Q: What is the target?

A: It is a phage protein from Bacillota, or possibly one domain of that protein. The binder is a nanobody of 113 residues.

Q: Where is the site, given these starting sequences?

Target: MNYDMMLGKYISYAERVLPNDELNEVKHYYKHCEYEMALEGLLIELINTGKYPENFKYDKWEELVVYYDLNNESVFNEDIWDKFVLWEKKFN

Starting binder: QVQLQESGGGLVQAGGSLRLSCAASGNIDIRYGAGWYRQAPGKEREFVAAIYRGGDTDYADSVKGRFTISRDNAKNTVYLQMNSLKPEDTAVYYCASPFRRYWGQGTQVTVSS

This is the structural model for those sequences.
Amino acid sequence: MNYDMMLGKYISYAERVLPNDELNEVKHYYKHCEYEMALEGLLIELINTGKYPENFKYDKWEELVVYYDLNNESVFNEDIWDKFVLWEKKFN
Amino acid sequence: QVQLQESGGGLVQAGGSLRLSCAASGNIDIRYGAGWYRQAPGKEREFVAAIYRGGDTDYADSVKGRFTISRDNAKNTVYLQMNSLKPEDTAVYYCASPFRRYWGQGTQVTVSS
Repeated sequence: MNYDMMLGKYISYAERVLPNDELNEVKHYYKHCEYEMALEGLLIELINTGKYPENFKYDKWEELVVYYDLNNESVFNEDIWDKFVLWEKKFN
Repeated sequence: QVQLQESGGGLVQAGGSLRLSCAASGNIDIRYGAGWYRQAPGKEREFVAAIYRGGDTDYADSVKGRFTISRDNAKNTVYLQMNSLKPEDTAVYYCASPFRRYWGQGTQVTVSS
């Protein structure tokens, strides 16, 4: 599994539910290969809005989050893992 | 506890300059980026400028060439140098951590004609 490419697809899924200006920072980090920061930012934007990306499958998102080690460490939001778990549980 | 503190706002005549500062504390590290936003009365908050981890910057079209975002990593502080100010720049200016996780309280900039 190429998780860096998977993240790129997931950013595109979020484009349909978030305004472009909310994703500009995420896309900037992704473009510059700062993938951990890009994913953390993407989660922050989605969780803050309460929206779910197109074709959301929580097990696949969880796999991505764990791959980038956001269950153990983060740059922007120390409790991002806890917030992600709560956010995904509210889906359906 | 305040994690982002803006300062440097005030009243200035059109064509004048102001320098805004945003001091970060707590777990906010501006080396990972920061941004400036503004909100005029009766309008939505709008993007002004951003500085990213690598030092790349981005500006709203309305401020390009007049405003410069910069940072001092040692002081954990972000700046907005505002030159050639216009009355339409009148707003409360807010700094924000990456992804707008945290906001400052805002500082008023008033540009008189």

A: It is a largely helical face of the target, with acidic Glu22, Glu25 and Glu45 alongside Val26, His28, Tyr29, Met37, Gly41 and Ile44. A loop adds Val75 and Phe76. Numbering is sequential along each chain, with no antibody scheme. Every structure and binding outcome here is a prediction, unsupported by measurement. Each mutant is built on the best design so far, the incumbent, and compared with it.

Q: Would a binder with alanine in place of Gly33 and serine in place of Arg100 beat the starting design?

A: Probably not; it is predicted to fall short. Gly33, in CDR1, only grazes the target's Tyr29, while Arg100, in CDR3, forms salt bridges with Glu25 and Glu45. The mutant has no reliable docked structure. Losing those bridges could hurt, as could the added methyl group, and the two effects cannot be separated.

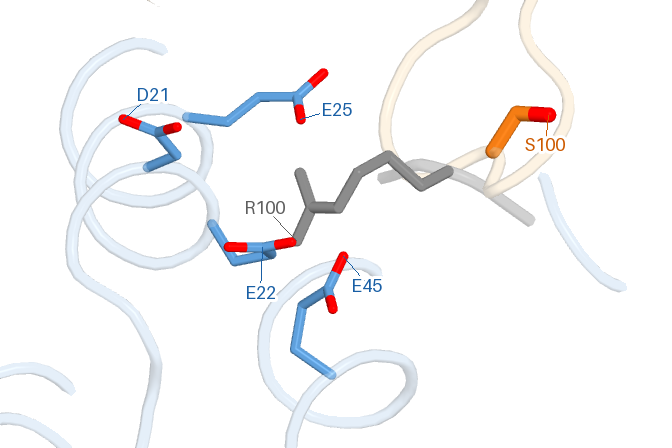
Serine in place of binder Arg100, with the old side chain gray, the new one orange, and target Asp21, Glu22, Glu25 and Glu45 blue. Throughout, dashed lines are the polar contacts of just the one model drawn; only those that persist from model to model count as bonds in the text.

Q: Is histidine in place of Arg101 expected to increase affinity?

A: No change is expected. This CDR3 arginine lies against the target's Asn77 and hydrogen-bonds to it, but sits near the similarly charged Lys83. Histidine keeps the packing while shedding both the bond and the repulsion, which may cancel out. The incumbent stays.

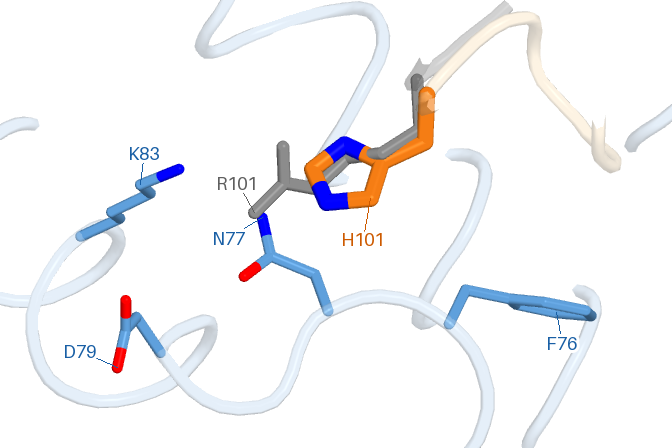
Histidine in place of binder Arg101, with target Phe76, Asn77, Asp79 and Lys83.

Q: With serine in place of Tyr52, does binding drop?

A: Yes, it is predicted to drop. This CDR2 tyrosine rests against the target's Glu25 and His28, and with serine the complex cannot be modelled with confidence. A hydroxyl on a short side chain apparently cannot stand in for the broad ring.

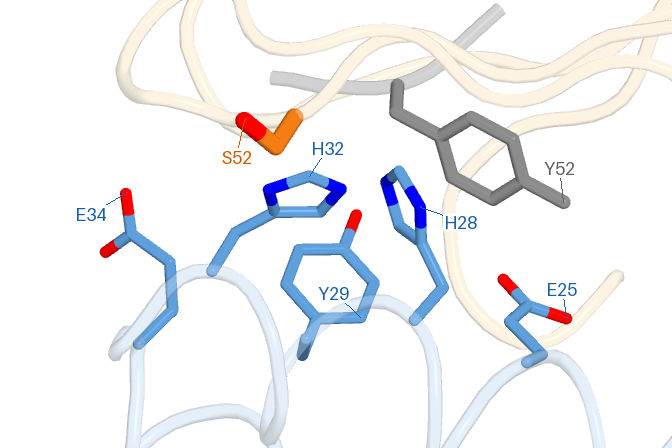
Serine in place of binder Tyr52, with target Glu25, His28, Tyr29 and His32.

Q: Would alanine in place of Tyr52 be a step backward?

A: Yes, computed binding worsens, and the placement is again uncertain. Since a small nonpolar residue fails like a small polar one, the likely cost is the lost surface against the target's Glu25 and His28.

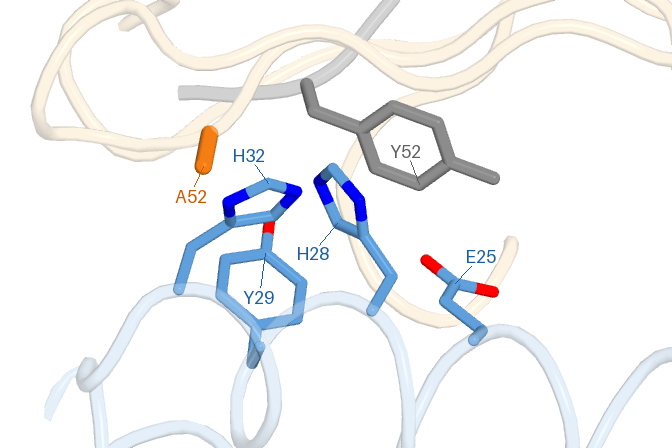
Alanine in place of binder Tyr52, with target Glu25, His28, Tyr29 and His32.

Q: Suppose leucine goes in place of Phe99. Is that an upgrade?

A: No, a predicted downgrade, with no dependable binding mode. Phe99, in CDR3, nestles among the target's Glu25, Val26, Tyr29, Gly41, Ile44 and Phe76, and its backbone hydrogen-bonds to Glu25. Leucine is hydrophobic too, but probably fills this pocket less well than a flat ring.

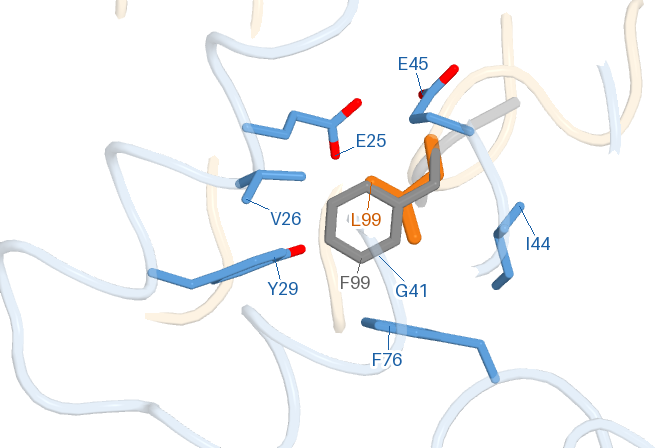
Leucine in place of binder Phe99, with target Val26, Tyr29, Gly41, Ile44 and Phe76.

Q: Would leucine in place of Pro98, together with tryptophan in place of Phe99, beat the incumbent?

A: Probably not; the prediction has it falling short. Both original residues touch the target's Phe76, and the mutant cannot be positioned reliably. Tryptophan may be too large for the pocket, or losing proline may loosen CDR3; this pair cannot say which.

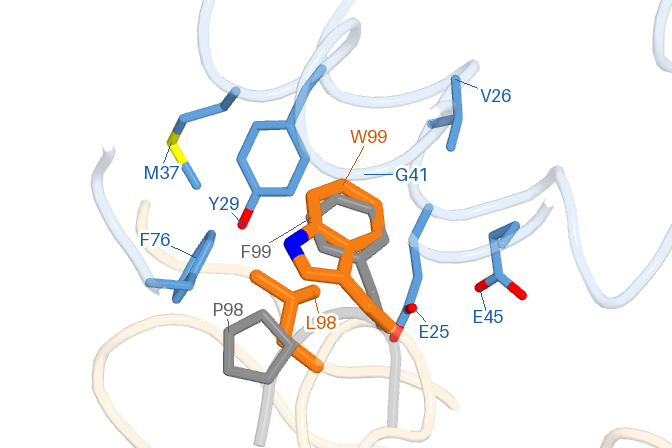
Leucine and tryptophan in place of binder Pro98 and Phe99, with target Tyr29, Met37 and Phe76.

Q: Is valine in place of Pro98 expected to raise affinity?

A: No; it is expected to stay about level. Valine leans on the target's Phe76 as proline does. Elsewhere, binder Arg53 gains a backbone hydrogen bond with Tyr29, and binder Arg101 shifts toward Ile44, away from Asn77 and Lys83. A compact nonpolar residue seems sufficient here, and the incumbent keeps its proline.

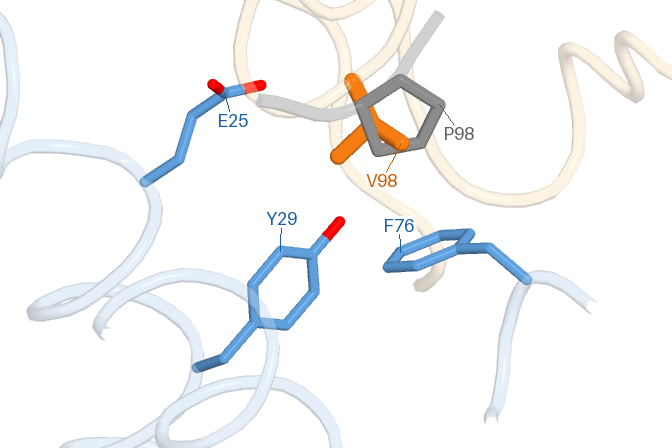
Valine in place of binder Pro98, with target Glu25, Tyr29 and Phe76.

Q: With arginine in place of Phe99, does binding fall?

A: Yes, modelled binding falls, and no convincing complex emerges. A positive charge might seem to suit the target's glutamates, but this side chain sits among Val26, Tyr29, Ile44 and Phe76. Arginine would give up the ring's packing and probably bury a charge.

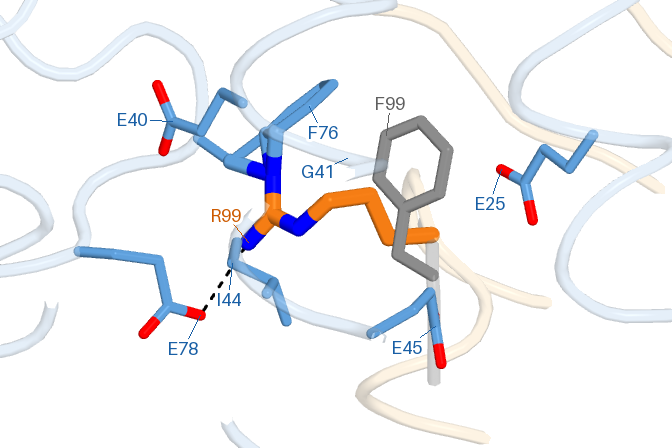
Arginine in place of binder Phe99, with target Glu25, Ile44, Glu45 and Phe76.

Q: Would isoleucine in place of Phe99 set the binder back?

A: Yes, predicted binding worsens, with the docking left in doubt. Like leucine, isoleucine is greasy but not flat. That suggests the pocket between the target's Tyr29 and Phe76 selects for shape as well as hydrophobicity.

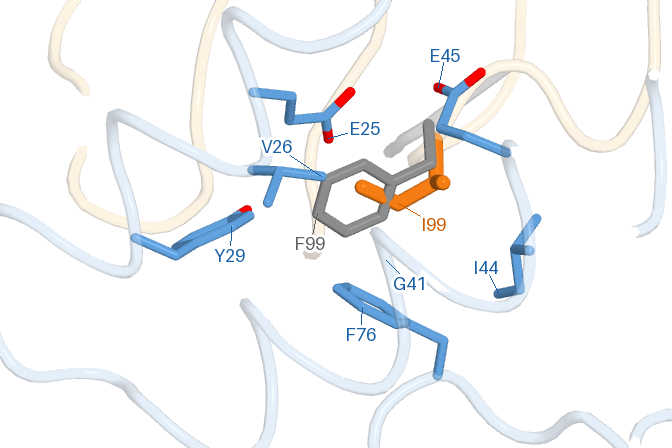
Isoleucine in place of binder Phe99, with target Val26, Tyr29, Ile44 and Phe76.

Q: Suppose we put phenylalanine in place of Tyr52 and tyrosine in place of Arg53. Is that an upgrade?

A: Yes, a large predicted upgrade. Phe52 keeps the contacts with the target's Glu25 and His28 and adds Tyr29. Its CDR2 neighbour gives up a salt bridge to Glu34, but as Tyr53 it still touches Met37, lies against Tyr29 and makes a backbone hydrogen bond with it. Binder Arg100 also gains a salt bridge to Glu22, and Arg101 a hydrogen bond to the backbone of Phe76. Enclosing Tyr29 between rings may be the benefit, though neither mutation alone can yet claim it. This becomes the incumbent.

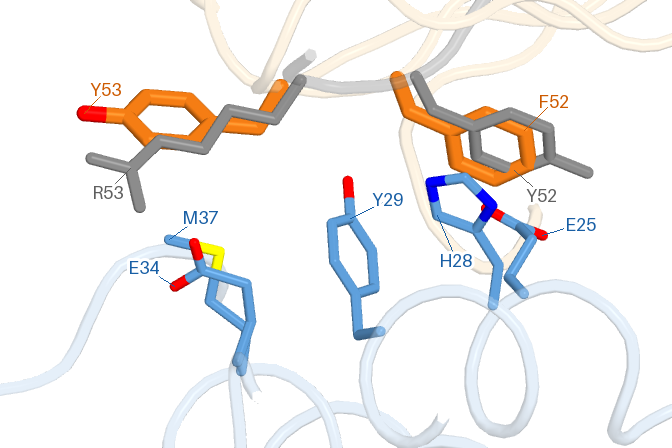
Phenylalanine and tyrosine in place of binder Tyr52 and Arg53, with target His28, Tyr29, Glu34 and Met37.

Q: Would leucine in place of Phe52, with histidine in place of Arg100, outdo that design?

A: Probably not; it is predicted to fall far short, with no trustworthy placement. It removes both the ring against the target's Glu25, His28 and Tyr29 and the arginine that bridges to Glu22, Glu25 and Glu45. This result alone cannot divide the blame.

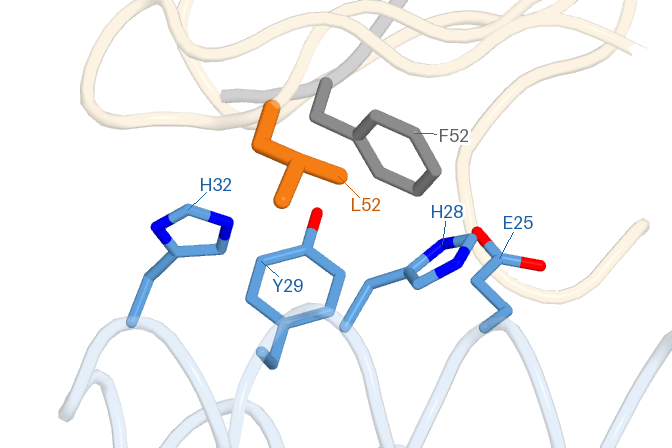
Leucine in place of binder Phe52, with target Glu25, His28, Tyr29 and His32.

Q: Is glutamine in place of Phe99 expected to strengthen binding?

A: No; a steep decrease is expected, and the bound arrangement is uncertain. A flexible polar amide is presumably a poor substitute for a ring among the target's Val26, Tyr29, Ile44 and Phe76.

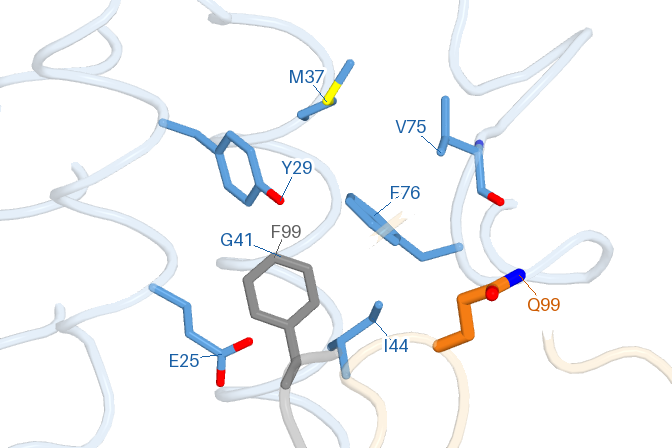
Glutamine in place of binder Phe99, laid onto the earlier design's pose, with target Tyr29, Ile44 and Phe76.

Q: With glutamate in place of Phe52, does binding drop?

A: Yes, sharply in the prediction, and no firm pose is found. The aromatic contact with the target's His28 and Tyr29 is removed, and a negative charge would arrive beside Glu25, probably adding repulsion.

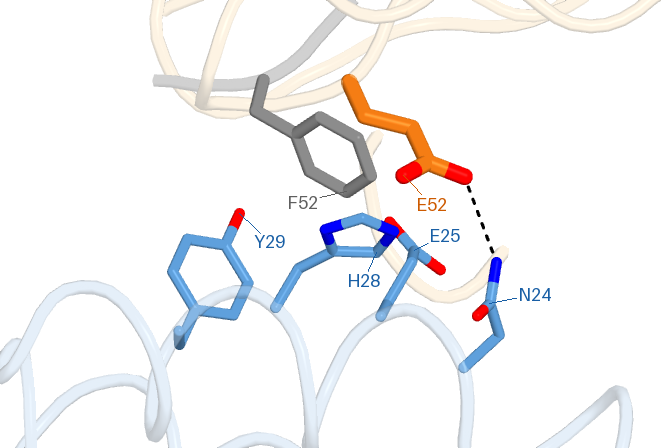
Glutamate in place of binder Phe52, with target Glu25, His28 and Tyr29.

Q: Would tyrosine in place of Phe52 be a step backward?

A: No, the prediction is more like standing still. Either ring covers the target's Glu25, His28 and Tyr29. Binder Arg100 trades its Glu22 salt bridge for simple packing, and Arg101 reaches Ile44. This mutant differs from the start only by Tyr53, so that mutation appears to account for the earlier large gain. The incumbent retains Phe52.

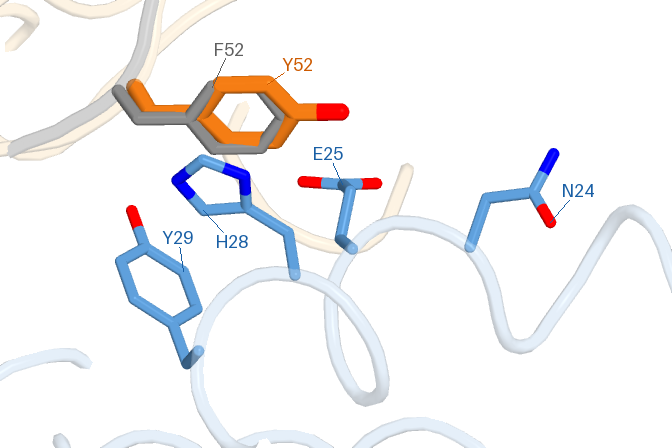
Tyrosine in place of binder Phe52, with target Glu25, His28 and Tyr29.

Q: Suppose asparagine goes in place of both Phe52 and Tyr53. Is that an upgrade?

A: No, a computed downgrade. Asn52 touches the target's His28 and Tyr29 and hydrogen-bonds to Glu34, but loses Glu25. Asn53 touches Glu34 and Met37, but loses both its packing and its backbone bond with Tyr29. Binder Asp56 also shifts from His28 to His32. The new polar contacts seem not to repay the loss of two rings.

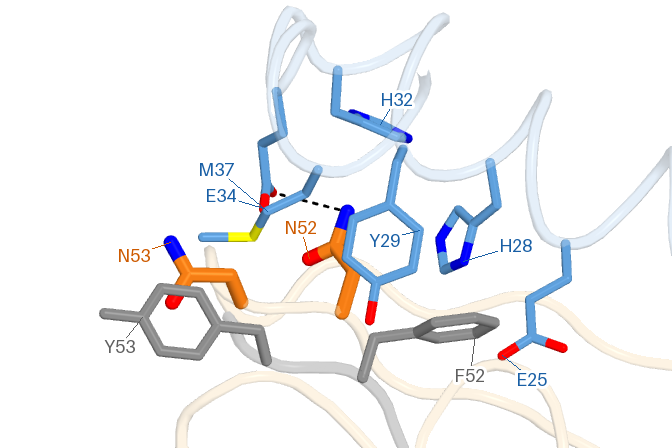
Asparagines in place of binder Phe52 and Tyr53, with target His28, Tyr29, Glu34 and Met37.

Q: Would serine in place of Arg101 beat the incumbent?

A: Most likely yes, by the prediction. Arginine hydrogen-bonds to the target's Asn77 and the backbone of Phe76, but lies near Lys83. Serine merely brushes Ile44 and Asn48, and binder Arg100 loses its Glu22 salt bridge. Relief of repulsion from Lys83 could help, yet histidine offered that in the starting design without a gain, so the contacts do not fully explain this. Ser101 joins the incumbent.

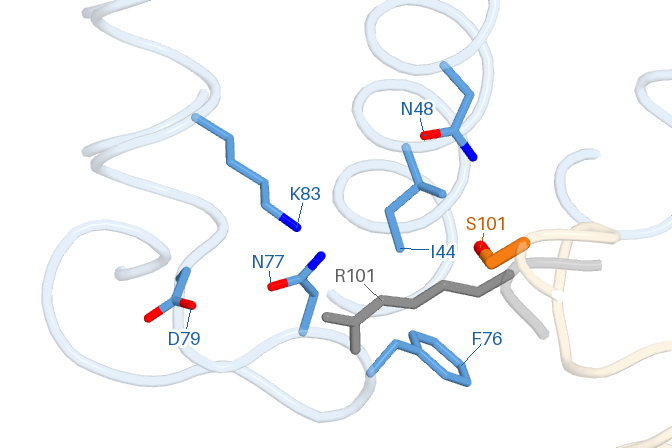
Serine in place of binder Arg101, with target Ile44, Asn48, Asn77 and Lys83.

Q: Is histidine in place of Arg100 expected to increase affinity?

A: Yes, a large increase is expected. Arginine forms salt bridges with the target's Glu25 and Glu45, and touches Glu22, bonding to its backbone. Histidine gives up the bridges but both packs against and hydrogen-bonds to Glu22 and Glu45, so a compact polar ring may fit between them better. The earlier failure with His100 thus points toward Leu52, although that mutant also still had Arg101. His100 is kept.

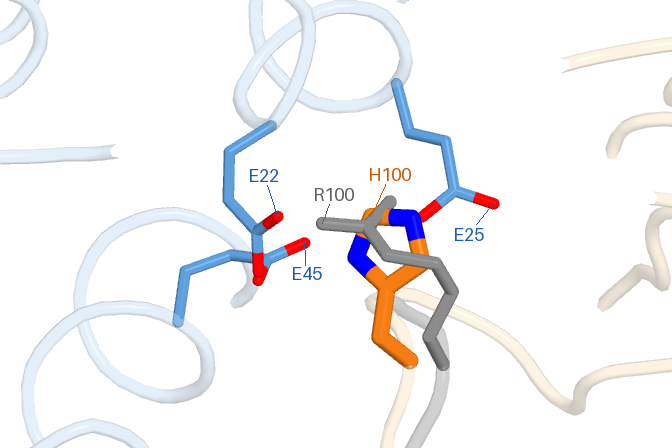
Histidine in place of binder Arg100, with target Glu22, Glu25 and Glu45.

Q: Which design is best overall?

A: The one carrying Phe52, Tyr53, His100 and Ser101. It is predicted to bind far better than the start, with a confidently modelled interface.

Its sequence: QVQLQESGGGLVQAGGSLRLSCAASGNIDIRYGAGWYRQAPGKEREFVAAIFYGGDTDYADSVKGRFTISRDNAKNTVYLQMNSLKPEDTAVYYCASPFHSYWGQGTQVTVSS

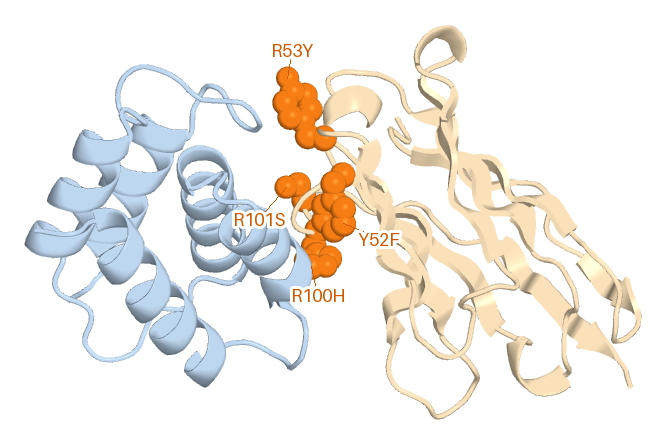
The whole final complex, with the target pale blue, the binder pale orange and the side chains that differ from the start as orange spheres.

Q: What does this target want from a binder?

A: The predictions favor aromatic packing around the target's Tyr29. Binder position 99 does best with phenylalanine, in the pocket it shares with Val26, Gly41, Ile44 and Phe76 of the target. Position 52 takes phenylalanine or tyrosine against Glu25, His28 and Tyr29, and position 53 favors tyrosine against Tyr29 and Met37.

At position 98, proline or valine suits the target's Phe76. Histidine at 100, between Glu22 and Glu45, and a small serine at 101 are both preferred to arginine. Binder Tyr32 and Asp56 add contacts, but are never varied.

The predictions argue against aliphatic, polar or charged replacements for Phe99, and against giving up the ring at 52. They also caution against choosing arginine just because the site is acidic: here, close-fitting rings appear to count for more than salt bridges.